# Fitting a helical minibinder to an antirepressor C-terminal domain

The chemical problem at this site was a mixed surface. The target, an antirepressor protein C-terminal domain-containing protein, presented aromatic rings among charged side chains and exposed backbone groups. Covering such rings displaces water favorably, but polar groups buried alongside them need new partners. The binder was an 88-residue minibinder that met this surface with three helices.

Every structure and outcome here was computed, and none was measured in an assay.

Target sequence: MTIRLSQPQAVLLTELRSAGSKGVFKSTAYSPADHLVAMGYAKWSRKFDNGRSGCLMITPKGVAFKEGRL

Starting binder sequence: HETEEDREEKIVEAMGSVEARRALDAAQQKLNDTFEKLIEIYEKQMAKSKSKKDKKKIEKEFEKIVADTMKTHQSTRRNIVLFFLLLQ

Predicted starting complex, target first:
Amino acid sequence: MTIRLSQPQAVLLTELRSAGSKGVFKSTAYSPADHLVAMGYAKWSRKFDNGRSGCLMITPKGVAFKEGRL
Amino acid sequence: HETEEDREEKIVEAMGSVEARRALDAAQQKLNDTFEKLIEIYEKQMAKSKSKKDKKKIEKEFEKIVADTMKTHQSTRRNIVLFFLLLQ
């Protein structure tokens, strides 16, 4: 079974891999972030501004994920 | 519910501009760096604070700064995308 990410999702996952334990600061309304969290590839490690912003971090599942590249 | 950032990413994808992508990545990196510094300051202030009232004030100020920082970032993204669209 091959899961394909949208380009914004793939870009974000790459950012998360580069950021490692620092994470990436994003709006919680940014839909690629929601999708990566729903797939288990990312998590919100901290949230701020009444939950409107947060630090997004990669999960072990996200680290292991290999998108089917052609 | 598509946000402004969602739309901006679609526009940058359609442009295919390496320069636009680099500019957005640099802005994101600056945001991440700024946010790290803001957290350090916030945590220092919270650690020095002795009362619940002071902690509440520090939290409120931090939340406002975070909101303002995100607003500035969103403006920066918008200007980058517009600049590269005008170059098309």
């Amino acid at each position: 079974m091959t899961i394909r990410l949208s380009q914004p999702q793939a870009v974000l996952l790459t950012e998360l891999r580069s950021a490692g334990s620092k994470g990436v600061f994003k709006s919680t309304a940014y839909s690629p972030a929601d999708h990566l969290v729903a797939m288990g590839y990312a998590k919100w490690s901290r949230k701020f501004d009444n939950g409107r912003s947060g630090c997004l971090m990669i999960t072990p599942k996200g680290v292991a994920f290999k998108e089917g590249r052609l | 519910h598509e946000t402004e950032e969602d739309r901006e990413e679609k526009i940058v994808e359609a442009m295919g501009s390496v320069e636009a992508r680099r500019a957005l990545d640099a802005a994101q990196q600056k945001l991440n760096d700024t946010f790290e510094k803001l957290i350090e300051i916030y945590e220092k202030q919270m650690a020095k604070s002795k009362s619940k009232k002071d902690k509440k004030k520090i939290e409120k100020e931090f939340e406002k700064i975070v909101a303002d920082t995100m607003k500035t970032h969103q403006s920066t993204r918008r200007n980058i995308v517009l600049f590269f669209l005008l170059l098309q």

Each step made one replacement in the best binder so far, called the reference, and compared the two. Only replacements predicted to improve binding were carried forward.

## Step 1: Ala67Ser

Binder Ala67, in helix 3, only grazed target Asp49. With serine there, predicted binding held steady against the starting design, which remained the reference. Ser67 made the same glancing contact, so its hydroxyl apparently found nothing useful to do.

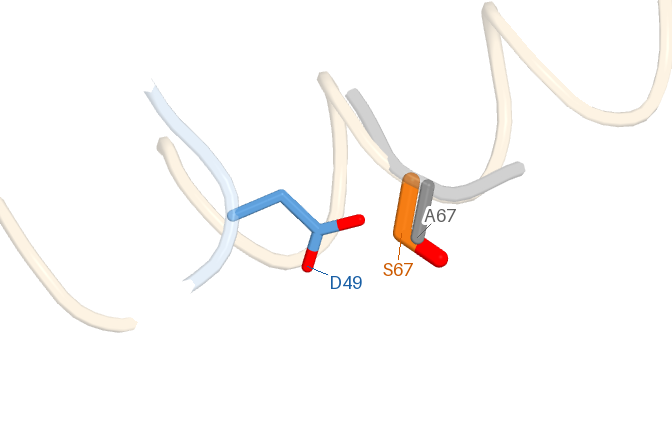
Ala67Ser beside target Asp49, with the old side chain in gray, the new one in orange and the target in blue. Here and below, any dashes link polar atoms that lie close in one sampled model; only those that persist from model to model count as bonds in the text.

## Step 2: Leu31Tyr

Binder Leu31, in helix 2, rested against target Phe25, a strand residue. The computed affinity of the tyrosine variant came out far behind the reference, and leucine stayed. The variant could not be placed reliably on the target. A rigid ring may have been too large for the space that leucine filled.

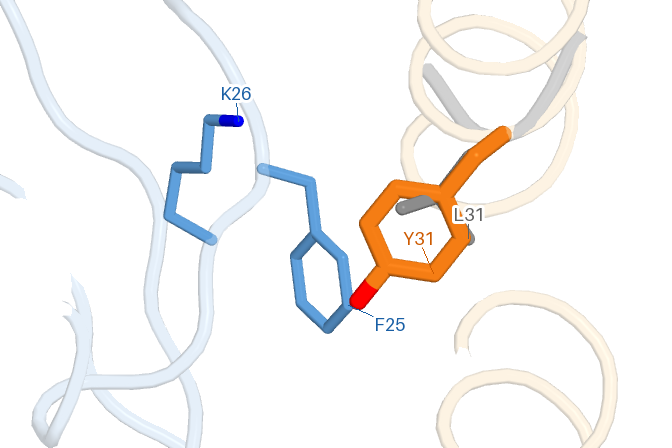
Leu31Tyr laid onto the earlier design's pose, with target Phe25 and Lys26.

## Step 3: Glu5Tyr

In helix 1, binder Glu5 formed a salt bridge with target Lys26 and lay against target Tyr30. The tyrosine variant was predicted to bind more weakly than the reference and was dropped. Its binding geometry was uncertain, but a neutral side chain cannot form a salt bridge, which was the likely cost.

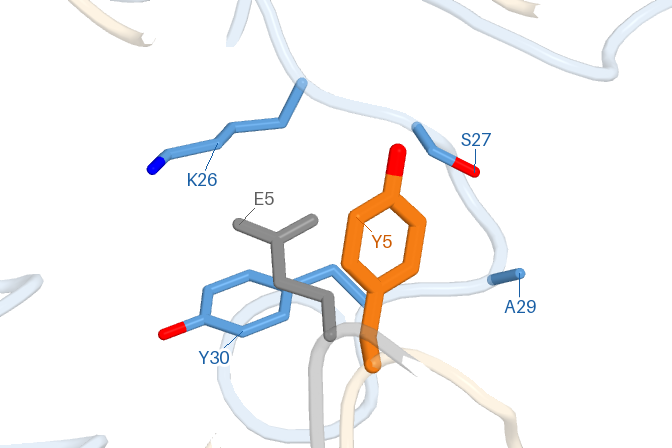
Glu5Tyr with target Lys26, Ser27, Ala29 and Tyr30.

## Step 4: Val66Tyr

Binder Val66, in helix 3, sat against target Phe48. In silico, the tyrosine variant's affinity was on par with the reference, so valine stayed. Tyr66 kept the Phe48 contact and hydrogen-bonded to target Ser53, while target Phe25 gained packing from binder Asn32 and lost it from Leu31. There seemed to be room for a ring, with gains and losses perhaps cancelling.

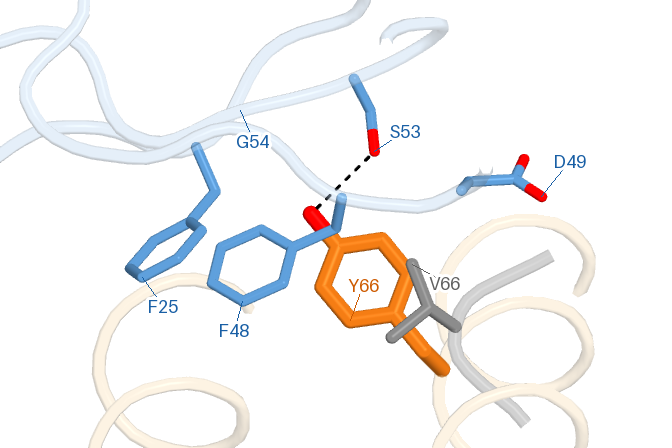
Val66Tyr with target Phe25, Phe48, Asp49 and Ser53.

## Step 5: Glu13Thr

Binder Glu13, in helix 1, leaned on target Gln7. With threonine in its place, modelled binding was about level with the reference, which was retained. The shorter Thr13 hardly reached Gln7, suggesting that this contact contributed little.

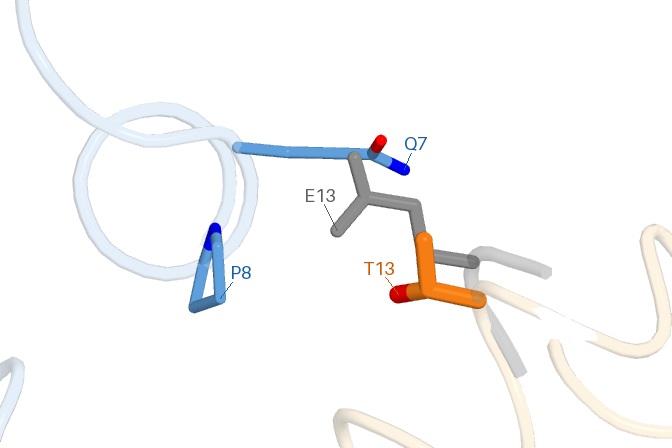
Glu13Thr with target Gln7 and Pro8.

## Step 6: Met70Asp

Binder Met70, in helix 3, brushed target Lys26, Ser27 and Ser53. The aspartate variant's predicted affinity fell far behind the reference, and methionine was kept. No dependable bound structure emerged, and the light original contacts did not explain so large a loss. One possibility was that binding required stripping water from the new carboxylate without adequate compensation.

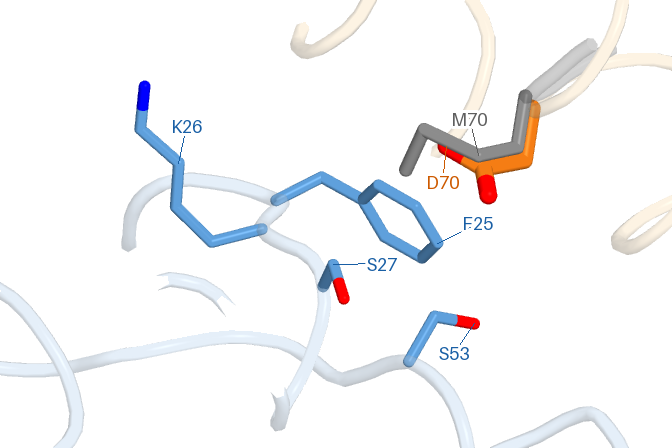
Met70Asp with target Phe25, Lys26, Ser27 and Ser53.

## Step 7: Glu9Asp

Binder Glu9, in helix 1, lay against Tyr30 in a target loop. The aspartate variant was predicted to bind more tightly and became the reference. Asp9 preserved the packing and added a hydrogen bond to Tyr30. Removing one methylene probably placed the same charge where it could better accept a bond from the tyrosine.

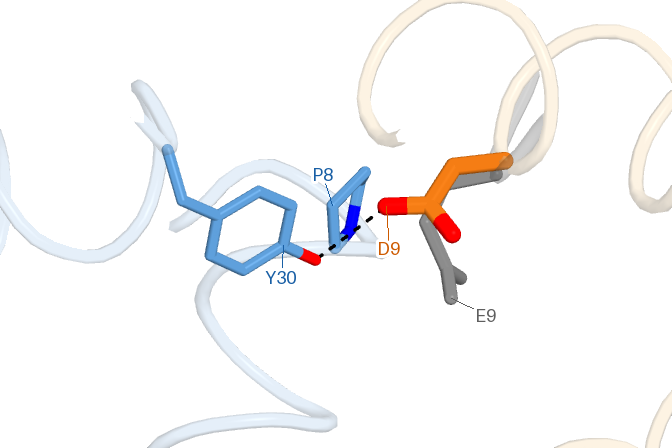
Glu9Asp with target Pro8 and Tyr30.

## Step 8: Gln28Tyr

Binder Gln28, in helix 2, nestled against target Val24 and Lys26, hydrogen-bonding to Lys26 and to the backbone of Phe25. With tyrosine, computed affinity declined sharply relative to the reference, so glutamine stayed. The variant's placement was unreliable. A glutamine amide can donate and accept hydrogen bonds in a compact space, and a bulky phenol presumably could not reproduce that geometry.

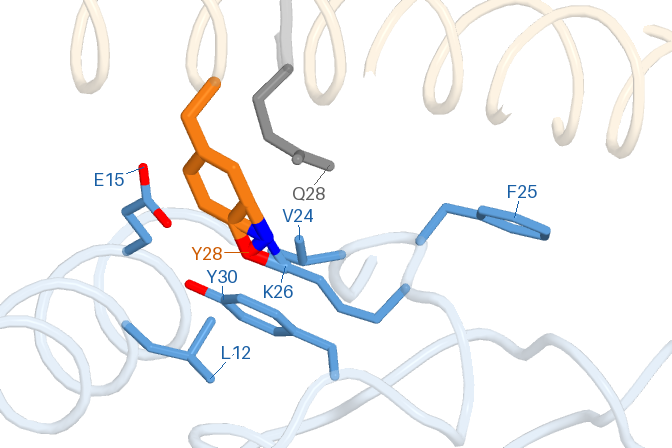
Gln28Tyr with nearby target residues, including Val24, Phe25 and Lys26.

## Step 9: Glu5Arg

This replacement put arginine at binder Glu5, the partner of target Lys26 and Tyr30. Predicted binding deteriorated greatly versus the reference, and the variant was set aside. Its contacts could not be assigned with confidence. Reversing the charge likely turned attraction to Lys26 into repulsion, consistent with a larger penalty than neutral tyrosine incurred.

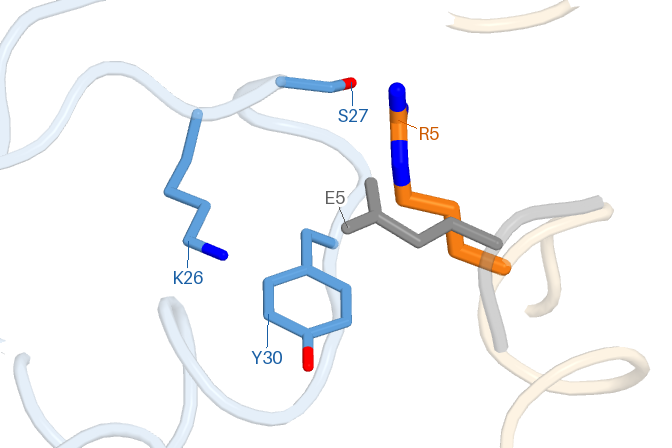
Glu5Arg with target Lys26, Ser27 and Tyr30.

## Step 10: Glu43Asn

Binder Glu43, in helix 2, formed a salt bridge with target Arg46. Set against the reference, the asparagine variant's modelled affinity came out behind, and glutamate remained. Asn43 had no lasting contact with the target, probably because it lacked both the reach and the charge to hold the arginine.

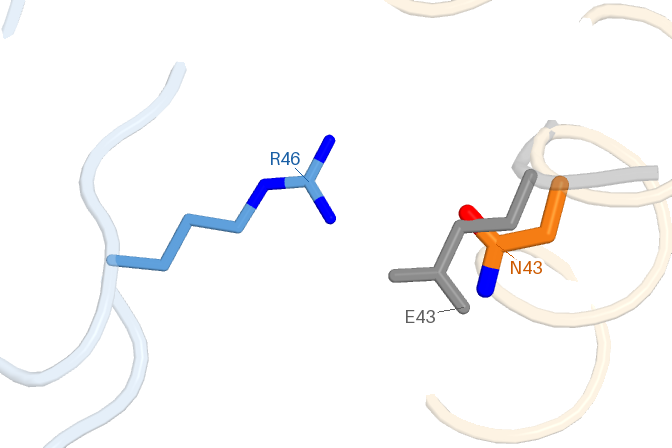
Glu43Asn with target Arg46.

## Step 11: Phe35Met

Binder Phe35, in helix 2, pressed against target Phe25. The methionine variant was computed to bind more tightly, so Met35 joined Asp9 in the new reference. Met35 touched the same target residue, so the contacts alone did not explain the gain. A flexible thioether chain may have fitted around Phe25 more comfortably than a rigid ring.

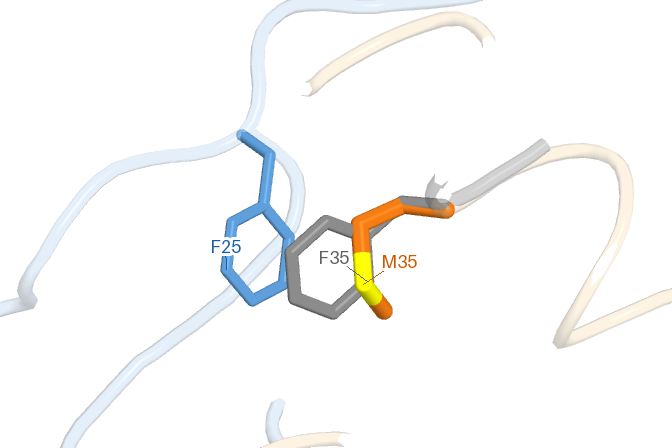
Phe35Met with target Phe25.

## Step 12: Leu31Phe

Binder Leu31, still in contact with target Phe25, was replaced by phenylalanine. In silico, affinity dropped steeply relative to the reference, and leucine was retained. No trustworthy arrangement of the complex emerged. Since phenylalanine lacks tyrosine's hydroxyl, the shared penalty pointed to ring size or shape more than polarity.

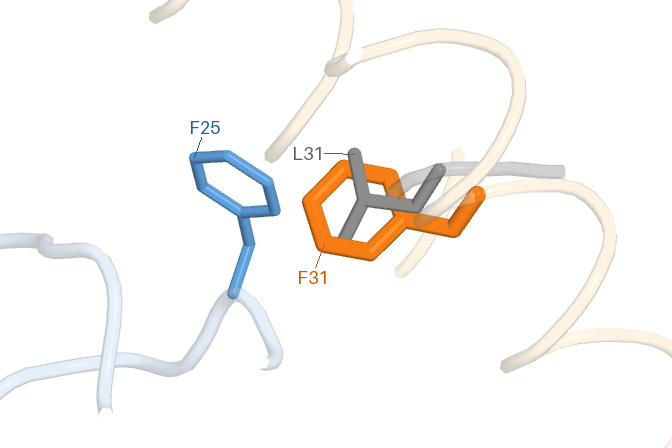
Leu31Phe with target Phe25.

## Step 13: Glu5Asp

Aspartate replaced binder Glu5, which bridged to target Lys26 and touched Tyr30. Predicted binding worsened versus the reference, so glutamate stayed. Asp5 kept the Tyr30 contact but lost the salt bridge. Negative charge alone seemed insufficient: the side chain apparently also needed glutamate's length to reach the lysine.

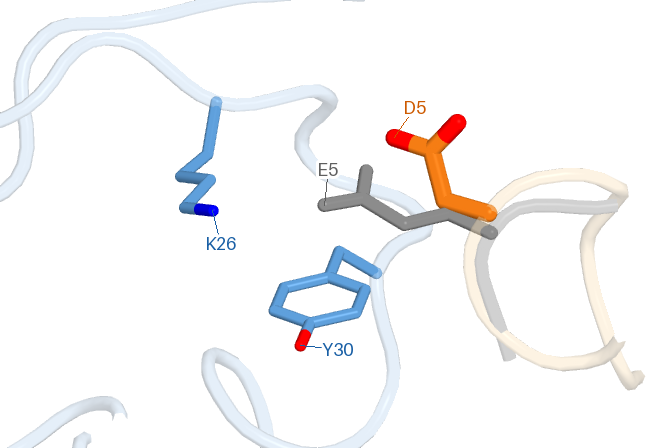
Glu5Asp with target Lys26 and Tyr30.

## Step 14: Glu63Asn

Binder Glu63, in helix 3, sat near another carboxylate, that of Asp49 in a target loop. The asparagine variant's predicted affinity came out far ahead, and it became the reference, retaining Asp9 and Met35. Asn63 settled against Asp49 and hydrogen-bonded to its backbone. The neutral amide probably relieved charge repulsion while still offering the loop a polar partner.

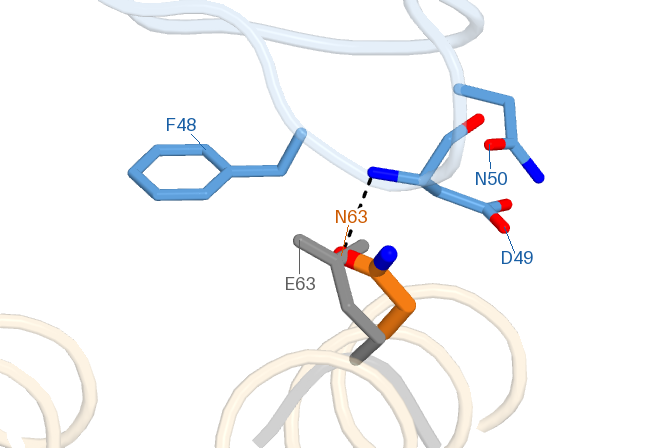
Glu63Asn with target Phe48, Asp49 and Asn50.

## Step 15: Val66Ala

In this reference, binder Val66 touched both target Phe25 and Phe48. The alanine variant was modelled as the weaker binder and was not kept. Ala66 reached only Phe48, and its neighbors shifted. Binder Asn32 and Ile39 moved their packing to target Phe25 from Val24 and Phe48, respectively, while binder Met35 gained target Phe48 and binder Met70 lost target Ser27. Given that tyrosine had been tolerated, the position seemed to need a minimum of bulk.

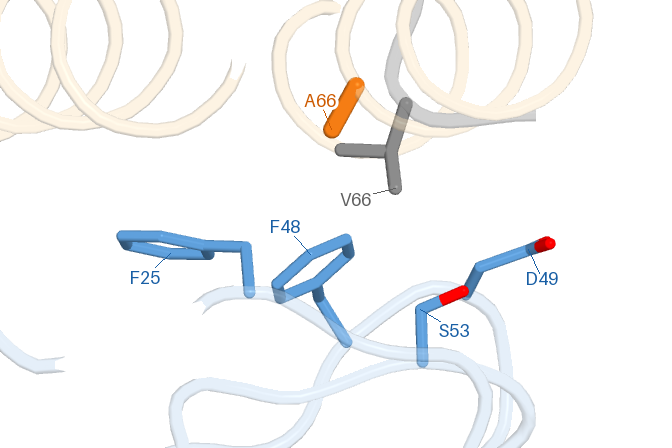
Val66Ala with target Phe25, Phe48, Asp49 and Ser53.

## Step 16: Asp6Glu

Binder Asp6, in helix 1, hydrogen-bonded to both the backbone and side chain of target Ser31. With glutamate, computed affinity roughly matched the reference, so aspartate stayed. Glu6 kept both bonds and added packing against target Tyr30 and Pro32. Elsewhere, binder Glu13 gained a hydrogen bond to target Gln7, and binder Arg77 no longer sat near the like-charged target Lys26. Binder Asp9, however, lost its packing against target Pro8 and Tyr30, which may have offset those gains.

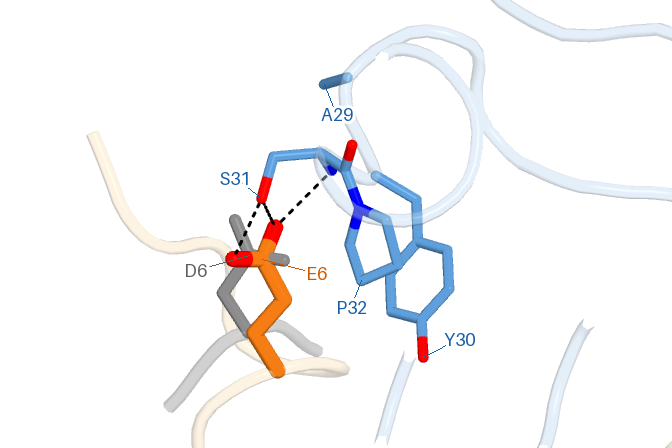
Asp6Glu with target Ala29, Tyr30, Ser31 and Pro32.

## Step 17: Glu13Lys

Lysine replaced binder Glu13, which lay against target Gln7. Predicted binding held about steady, and the reference was unchanged. Lys13 also rested on Gln7. Together with the threonine result, this suggested that neither charge nor length mattered much here.

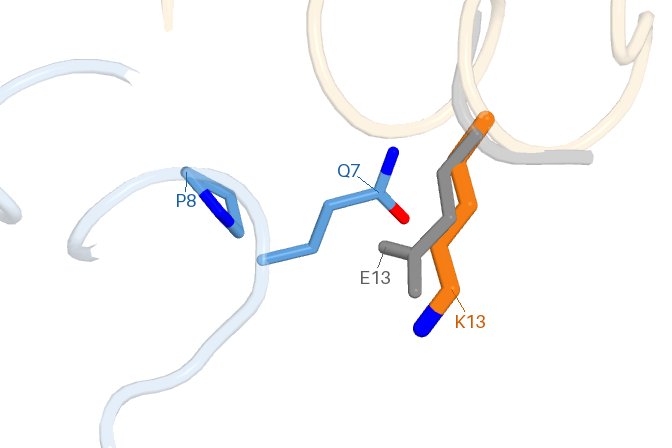
Glu13Lys with target Gln7 and Pro8.

## The resulting design

The best design carried Glu9Asp, Phe35Met and Glu63Asn. It was predicted to bind far better than the start, and its interface was modelled with confidence.

Final binder sequence: HETEEDREDKIVEAMGSVEARRALDAAQQKLNDTMEKLIEIYEKQMAKSKSKKDKKKIEKEFNKIVADTMKTHQSTRRNIVLFFLLLQ

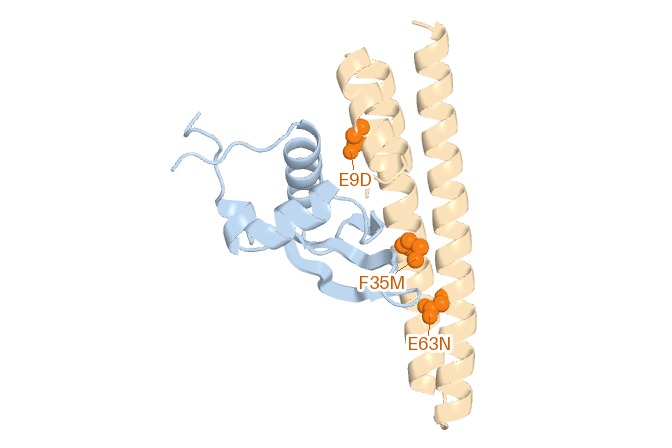
The whole final complex, with the target in pale blue, the binder in pale orange and the side chains that differ from the start as orange spheres.

## What the predictions favored

Around target Phe25 and Phe48, the predictions favored nonpolar side chains of suitable size. Binder Leu31, Met35 and Met70 covered Phe25, binder Ile39, Tyr42 and Phe62 covered Phe48, and Val66 spanned both. Positions 39, 42 and 62 were never varied, so their roles rested on modelled contacts alone.

Among the polar contacts, both charge and reach appeared to matter. The favored binder residues were glutamate at 5 and 43 for target Lys26 and Arg46, aspartate at 9 for target Tyr30, glutamine at 28 for the target strand, and neutral asparagine at 63 beside target Asp49. Either acid served at position 6, and positions 13 and 67 tolerated the replacements tried.

The binder changes to avoid, by these predictions, were aromatic rings at 28, 31 and 35, a carboxylate at 63 or 70, shrinking 66 to alanine, and giving up the salt bridges at 5 and 43, especially by placing a positive charge opposite target Lys26.